Engineer: The binder covers a mostly helical surface, with aromatic and basic side chains, on the multimeric flavodoxin WrbA from Enterococcaceae.

The target sequence is: MKTLVLNGSPHRKGDTAALLSELCKNLDGSIDVFSAYHDQIQPCDDCRQCWKKATCRLDDKMQELYQKINEYDNVIIASPLYFSELSDSLISMCSRFQYFWISRFFKEKELVNKLKNGVLIIVGAGDGTTVNAEKTAEIIFRHLKTTCIGQIFSLNTSKLAAKNDLVALKKAEDLAVRLNQLYLEESLGE

The starting 64-residue minibinder is: QSYKELAYHLAFGVADLEEALDYIREYPDDFAALSDKQVAKIIDGLEIMYTPEELKEIKKEIRQ

How do they meet?

Analyst: The structures are computed rather than measured, as is every verdict on whether a substitution helps, harms or leaves binding alone. In the binder's first helix, Tyr3, Lys4 and Ala7 lie against target Phe105 or Phe106, Tyr8 hydrogen-bonds to target Asp46 and Gln98, and Ala11 and Phe12 touch target Trp101. The fourth helix also meets Trp101 and reaches target Arg104, Arg142 and His143.

Engineer: What comes of glycine 45 to phenylalanine, isoleucine 48 to glutamate and methionine 49 to tyrosine, all in the fourth helix?

Analyst: The design is a far poorer predicted binder, with no reliable placement on the target. Originally, the Gly45 backbone hydrogen-bonds to target Trp101, while Ile48 and Met49 touch target His143. Added bulk or charge could disrupt that fit, but no single substitution can be blamed.

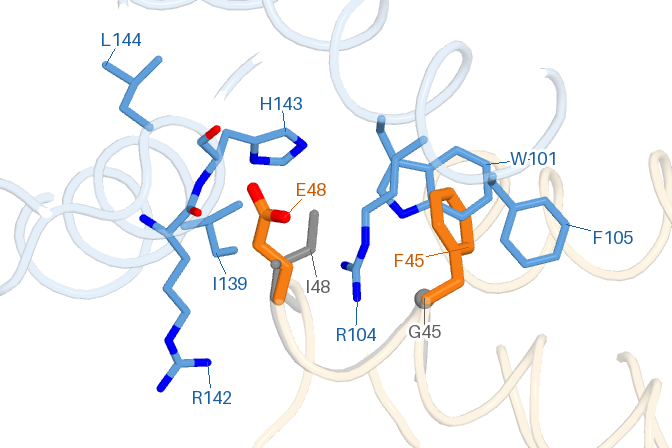
Isoleucine 48 to glutamate and glycine 45 to phenylalanine are overlaid on the earlier pose, old side chains gray and new orange, with target residues including Trp101, Arg142 and His143 blue. Only one of the repeated predictions is pictured each time, with dashes for its possible hydrogen bonds; some don't hold up in repeat predictions, and the text doesn't count them.

Engineer: And methionine 49 to phenylalanine alone?

Analyst: It is predicted to bind better and becomes the working design. Phe49 keeps methionine's contact with target His143 and adds target Trp101 and Ile139, so the ring probably fills this largely hydrophobic patch more fully.

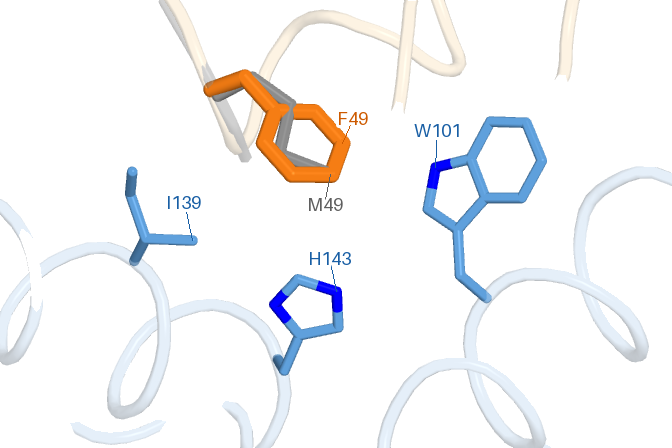
Methionine 49 to phenylalanine is shown with target Trp101, Ile139 and His143.

Engineer: In the first helix, what about lysine 4 to phenylalanine?

Analyst: By the model, this design is much less likely to bind. Lys4 rests against target Phe106, where a ring seems chemically reasonable, but no dependable pose emerges to explain the result.

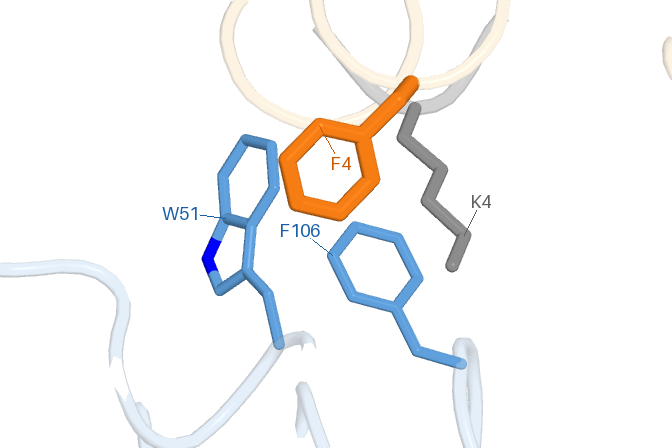
Lysine 4 to phenylalanine is overlaid on the earlier pose near target Trp51 and Phe106.

Engineer: Suppose lysine 4 to phenylalanine comes with isoleucine 48 to proline?

Analyst: The pair is predicted to be strongly deleterious, and the binder's position is uncertain. Proline may disturb the packing of Ile48 against target Trp101, Arg142 and His143, but Phe4 alone already causes a large decline.

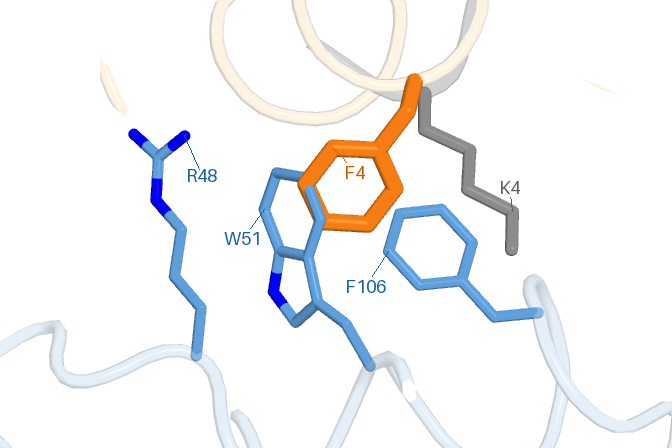
Lysine 4 to phenylalanine appears on the earlier pose beside target Arg48, Trp51 and Phe106.

Engineer: How does lysine 4 to leucine fare?

Analyst: The modelled interaction gets weaker. Leu4 trades target Phe106 for Trp51 and Phe105. Binder Tyr8 loses target Ile102, and binder Lys41 loses its hydrogen bond to the target's Phe105 backbone and its salt bridge to Glu108. Those losses seem to outweigh the new hydrophobic packing.

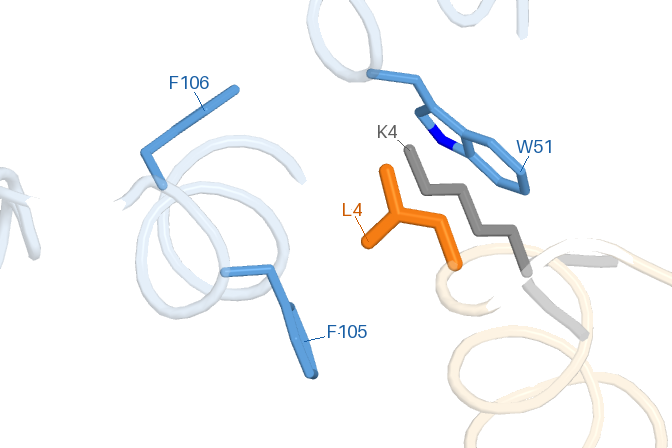
Lysine 4 to leucine is shown with target Trp51, Phe105 and Phe106.

Engineer: And isoleucine 48 to proline by itself?

Analyst: It is predicted to be neutral and is not kept. Pro48 retains only target His143, and binder Phe49 loses target Trp101. A new backbone hydrogen bond between binder Tyr50 and target Arg142 may compensate.

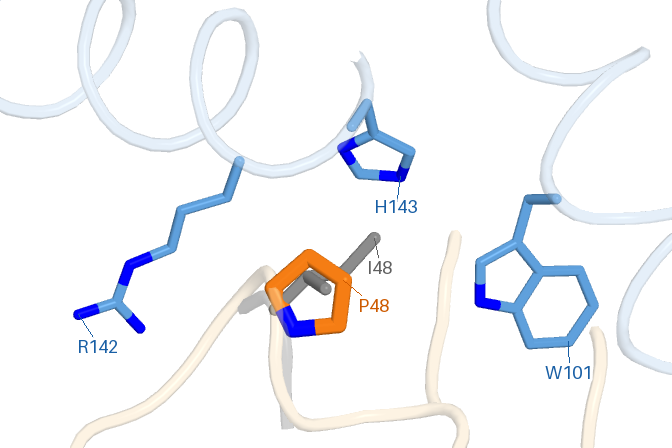
Isoleucine 48 to proline is shown with target Trp101, Arg142 and His143.

Engineer: What about combining lysine 4 to phenylalanine, glycine 45 to alanine and tyrosine 50 to phenylalanine?

Analyst: That design is predicted to bind far worse and cannot be placed with confidence. A methyl group could crowd the spot where Gly45 meets target Trp101, while loop residue Tyr50 only grazes target Arg142 beforehand. Again, Phe4 could account for the decline.

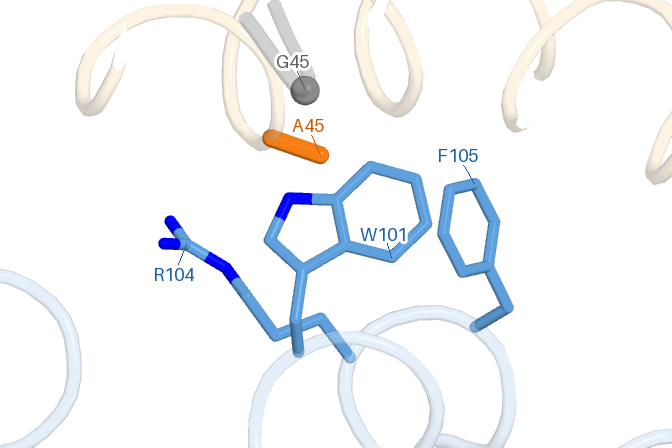
Glycine 45 to alanine is shown with target Trp101, Arg104 and Phe105.

Engineer: What does glutamate 47 to aspartate do in the fourth helix?

Analyst: It gives a poorer predicted binder. Glu47 hardly reaches target Arg142, whereas Asp47 makes a backbone hydrogen bond with it, and binder Asp44 gains one with target Arg104. Binder Lys41 loses its salt bridge to target Glu108, but these mixed changes do not clearly explain the outcome.

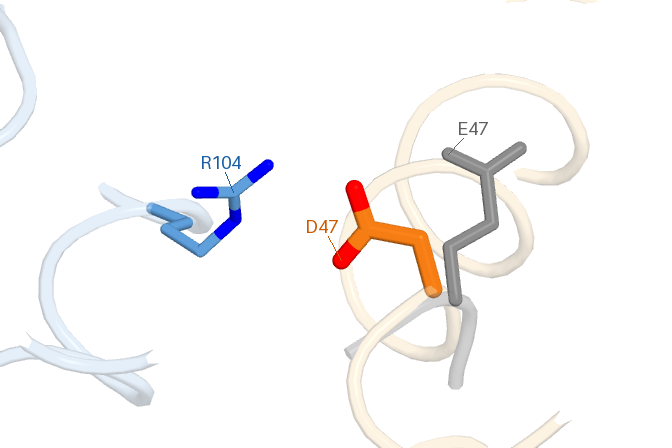
Glutamate 47 to aspartate is shown beside target Arg104.

Engineer: And lysine 4 to phenylalanine, glutamate 5 to leucine and phenylalanine 49 to leucine together?

Analyst: The modelled interaction gets stronger, and this becomes the working design. The binder shifts, and Phe4 nestles among target Trp51, Trp101, Ile102, Phe105 and Phe106, a hydrophobic cluster suited to a ring. Leu5 gives up glutamate's contact with target Trp51. Leu49 leaves target Trp101 and Ile139, keeps His143, and gains packing and a backbone hydrogen bond with Arg142.

Binder Ala11 and Phe12 now reach target His143, while binder Tyr8 loses target Asp46, Trp51 and Ile102. Perhaps the smaller residue at 49 permits a pose that accommodates Phe4, but the gain belongs to the combination.

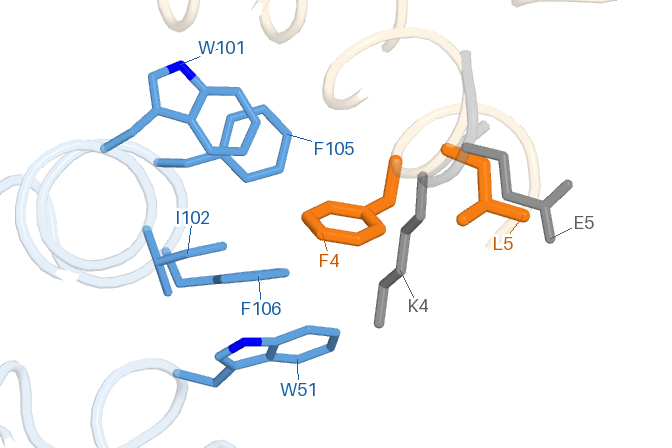
Lysine 4 to phenylalanine and glutamate 5 to leucine appear near target Trp51, Trp101 and Phe106, with the old binder overlaid on the new pose.

Engineer: From there, what of glycine 13 to asparagine with leucine 49 to phenylalanine?

Analyst: The design is far less likely to bind, by the model, and has no trustworthy pose. Gly13 sits in a loop without lasting target contact. The ring may fit poorly where Leu49 meets target Arg142 and His143, although its effect is not isolated.

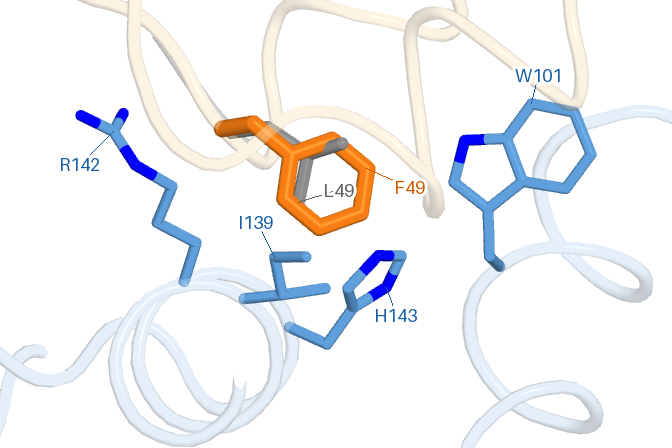
Leucine 49 to phenylalanine is overlaid on the earlier pose near target Trp101, Ile139, Arg142 and His143.

Engineer: And glycine 13 to asparagine with isoleucine 48 to proline?

Analyst: This pair is predicted to be beneficial, and both enter the working design. Asn13 makes no steady target contact either. Ile48 touches target Lys145 in the shifted pose, whereas Pro48 lies against target Arg104. Its compact ring may suit the new arrangement, though an effect of Asn13 on the loop remains possible.

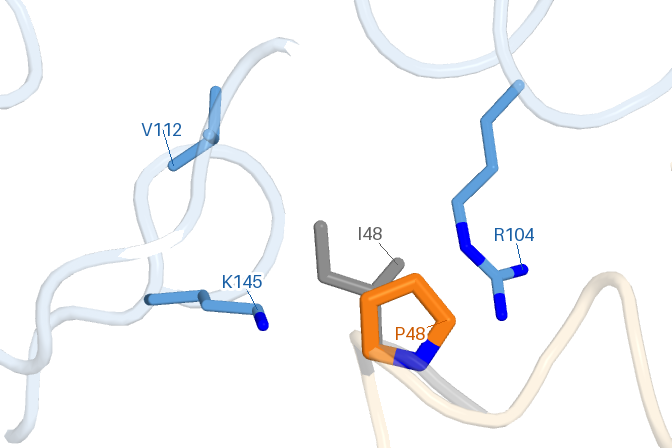
Isoleucine 48 to proline is shown with target Arg104, Val112 and Lys145.

Engineer: In that same loop, what about alanine 15 to arginine?

Analyst: The modelled interaction gets much weaker. Ala15 sits against target Lys135, but Arg15 finds no stable partner, and binder Tyr50 loses its packing with target Arg142. A long, positive side chain is plausibly repelled by the lysine.

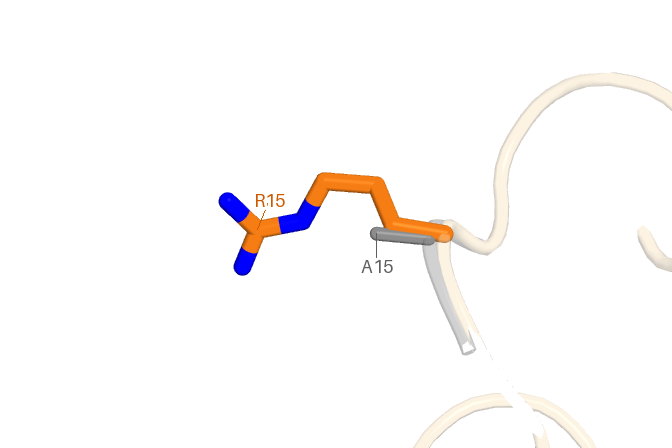
Alanine 15 to arginine is shown with the old binder overlaid on the new pose.

Engineer: How about alanine 7 to valine, phenylalanine 12 to leucine and glutamate 19 to arginine?

Analyst: The result is a much poorer predicted binder, with no convincing pose. In the working design, Ala7 fits against target Trp101 and Phe105, Phe12 touches target Gln98, Trp101 and His143, and second-helix Glu19 forms a salt bridge with target Lys135. Crowding, lost aromatic packing and charge reversal could each contribute.

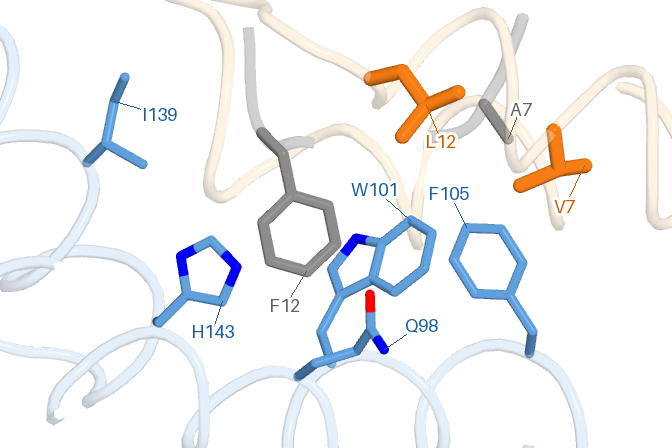
Alanine 7 to valine and phenylalanine 12 to leucine appear with target Gln98, Trp101, Phe105 and His143.

Engineer: And phenylalanine 12 to leucine with valine 14 to aspartate and aspartate 44 to glutamate?

Analyst: Together they are predicted to be highly deleterious, leaving the pose unresolved. Loop residue Val14 ordinarily brushes target Ile139, an unpromising neighbour for a charge, and lengthening Asp44 might strain its salt bridge to target Arg104. Both designs lacking Phe12 fare badly, which suggests, without proving, that its ring matters.

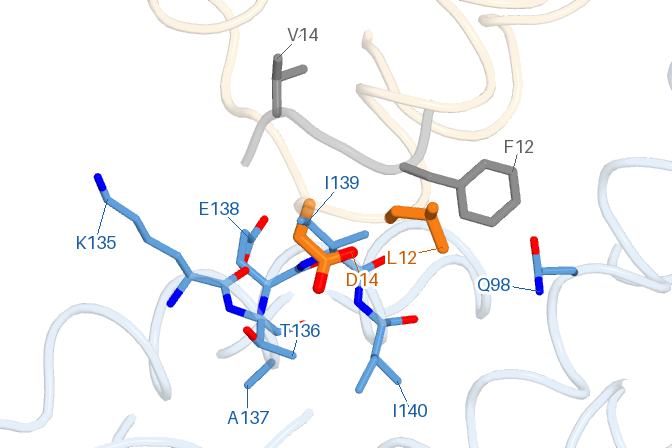
Phenylalanine 12 to leucine and valine 14 to aspartate are overlaid on the earlier pose near target Gln98, Lys135 and Ile139.

Engineer: What happens with aspartate 44 to leucine and glutamate 47 to aspartate?

Analyst: The design is predicted to bind worse. Both original acids form salt bridges with target Arg104, and Asp47 still does. Leu44 keeps the backbone hydrogen bond and touches target Arg104 and Glu108, but that packing probably cannot replace the lost charge pairing.

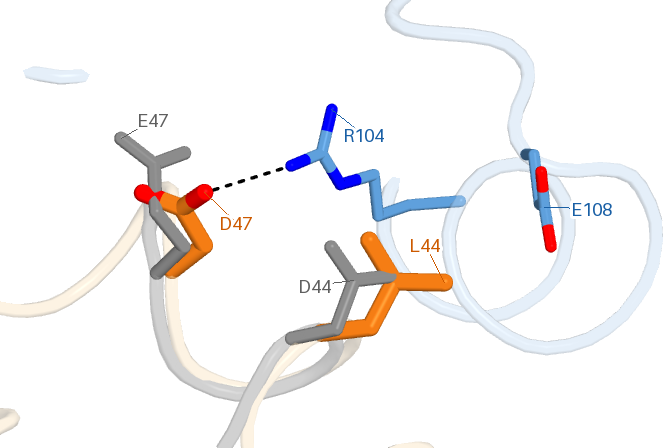
Aspartate 44 to leucine and glutamate 47 to aspartate appear with target Arg104 and Glu108.

Engineer: And glutamate 47 to threonine with tyrosine 50 to phenylalanine?

Analyst: Predicted binding is about the same, so the working design stands. Thr47 loses the salt bridge and only skims target Arg104, while Phe50 lies against target Arg142 as tyrosine does. Neither that bridge nor the tyrosine hydroxyl appears essential.

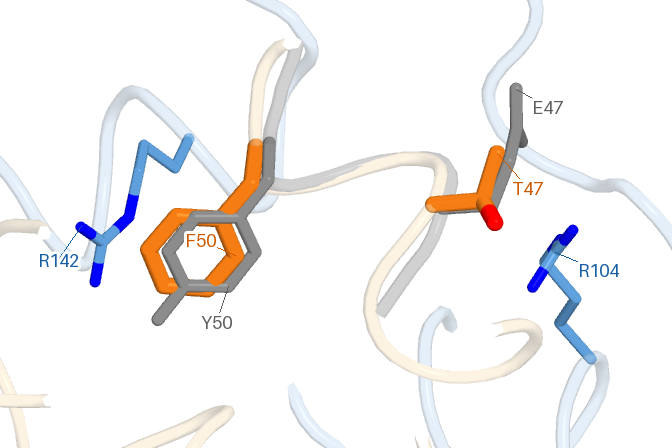
Tyrosine 50 to phenylalanine and glutamate 47 to threonine appear with target Arg104 and Arg142.

Engineer: What about phenylalanine 4 to tryptophan?

Analyst: The substitution is predicted to be neutral and is not adopted. Trp4 keeps target Trp51, Phe105 and Phe106 but loses Trp101 and Ile102. Binder Tyr8 picks up target Trp101, perhaps offsetting the larger ring's different fit.

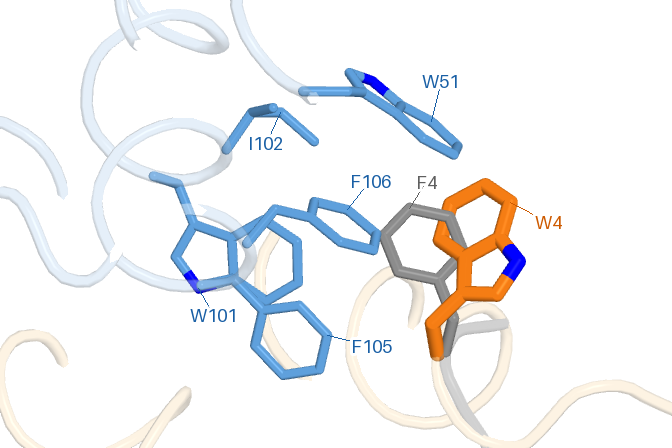
Phenylalanine 4 to tryptophan is shown among target Trp51, Trp101, Ile102, Phe105 and Phe106.

Engineer: And phenylalanine 4 to tyrosine, leucine 49 to phenylalanine and tyrosine 50 to phenylalanine?

Analyst: That is a poorer predicted binder. Tyr4 and Phe50 keep their predecessors' partners, and Phe49 adds target Trp101 while holding Arg142 and His143. The contacts do not explain the decline, though burying the Tyr4 hydroxyl or enlarging residue 49 might carry a cost.

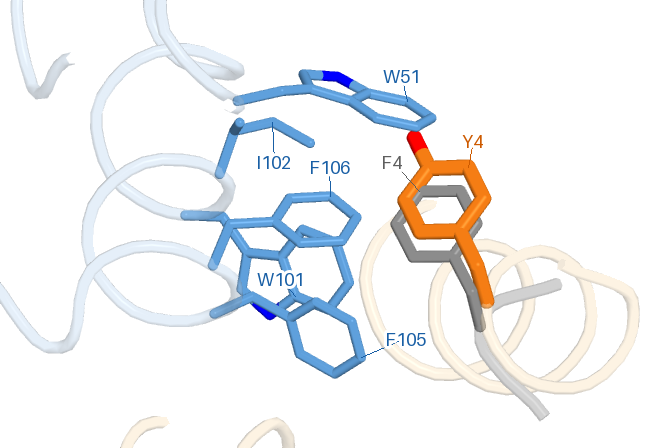
Phenylalanine 4 to tyrosine is shown among target Trp51, Trp101, Ile102, Phe105 and Phe106.

Engineer: Which design comes out best overall?

Analyst: The one carrying Phe4, Leu5, Asn13, Pro48 and Leu49. It is a far better predicted binder than the start, with a confidently modelled interface.

Its sequence is: QSYFLLAYHLAFNVADLEEALDYIREYPDDFAALSDKQVAKIIDGLEPLYTPEELKEIKKEIRQ

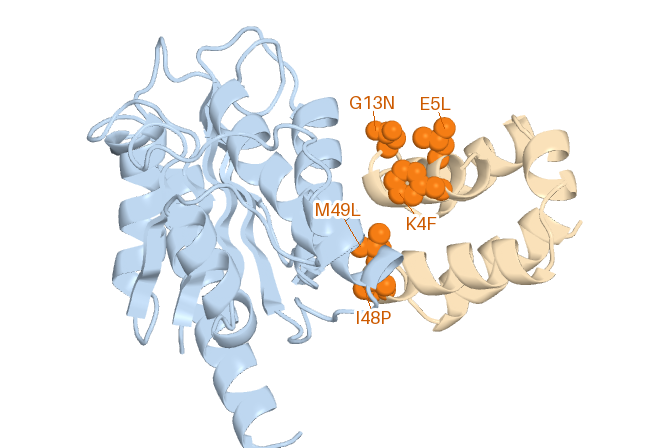
The whole final complex shows the target in pale blue and the binder in pale orange, with side chains that differ from the start as orange spheres.

Engineer: So what does this target want from a binder?

Analyst: The predictions favor phenylalanine or tryptophan at binder position 4, in the target's cluster around Trp51, Phe105 and Phe106. That depends on context, since Phe4 is favored only alongside Leu5 and Leu49, whereas Phe49 helps in the original pose. The best design also keeps small Ala7 and Gly45 and aromatic Phe12 against target Trp101, and an aromatic ring at 50 against target Arg142.

Around that core, the predictions favor acids facing the target's basic residues: binder Asp44 at Arg104 and probably binder Glu19 at Lys135. Pro48, introduced with Asn13, also rests on target Arg104, while position 47 can do without its charge. They disfavor arginine at 15 and, in the original pose, leucine at 4 or aspartate at 47. Enlarging 7 or 45, removing the ring at 12 and restoring Phe49 after the shift also look risky, though that evidence comes only from combined substitutions.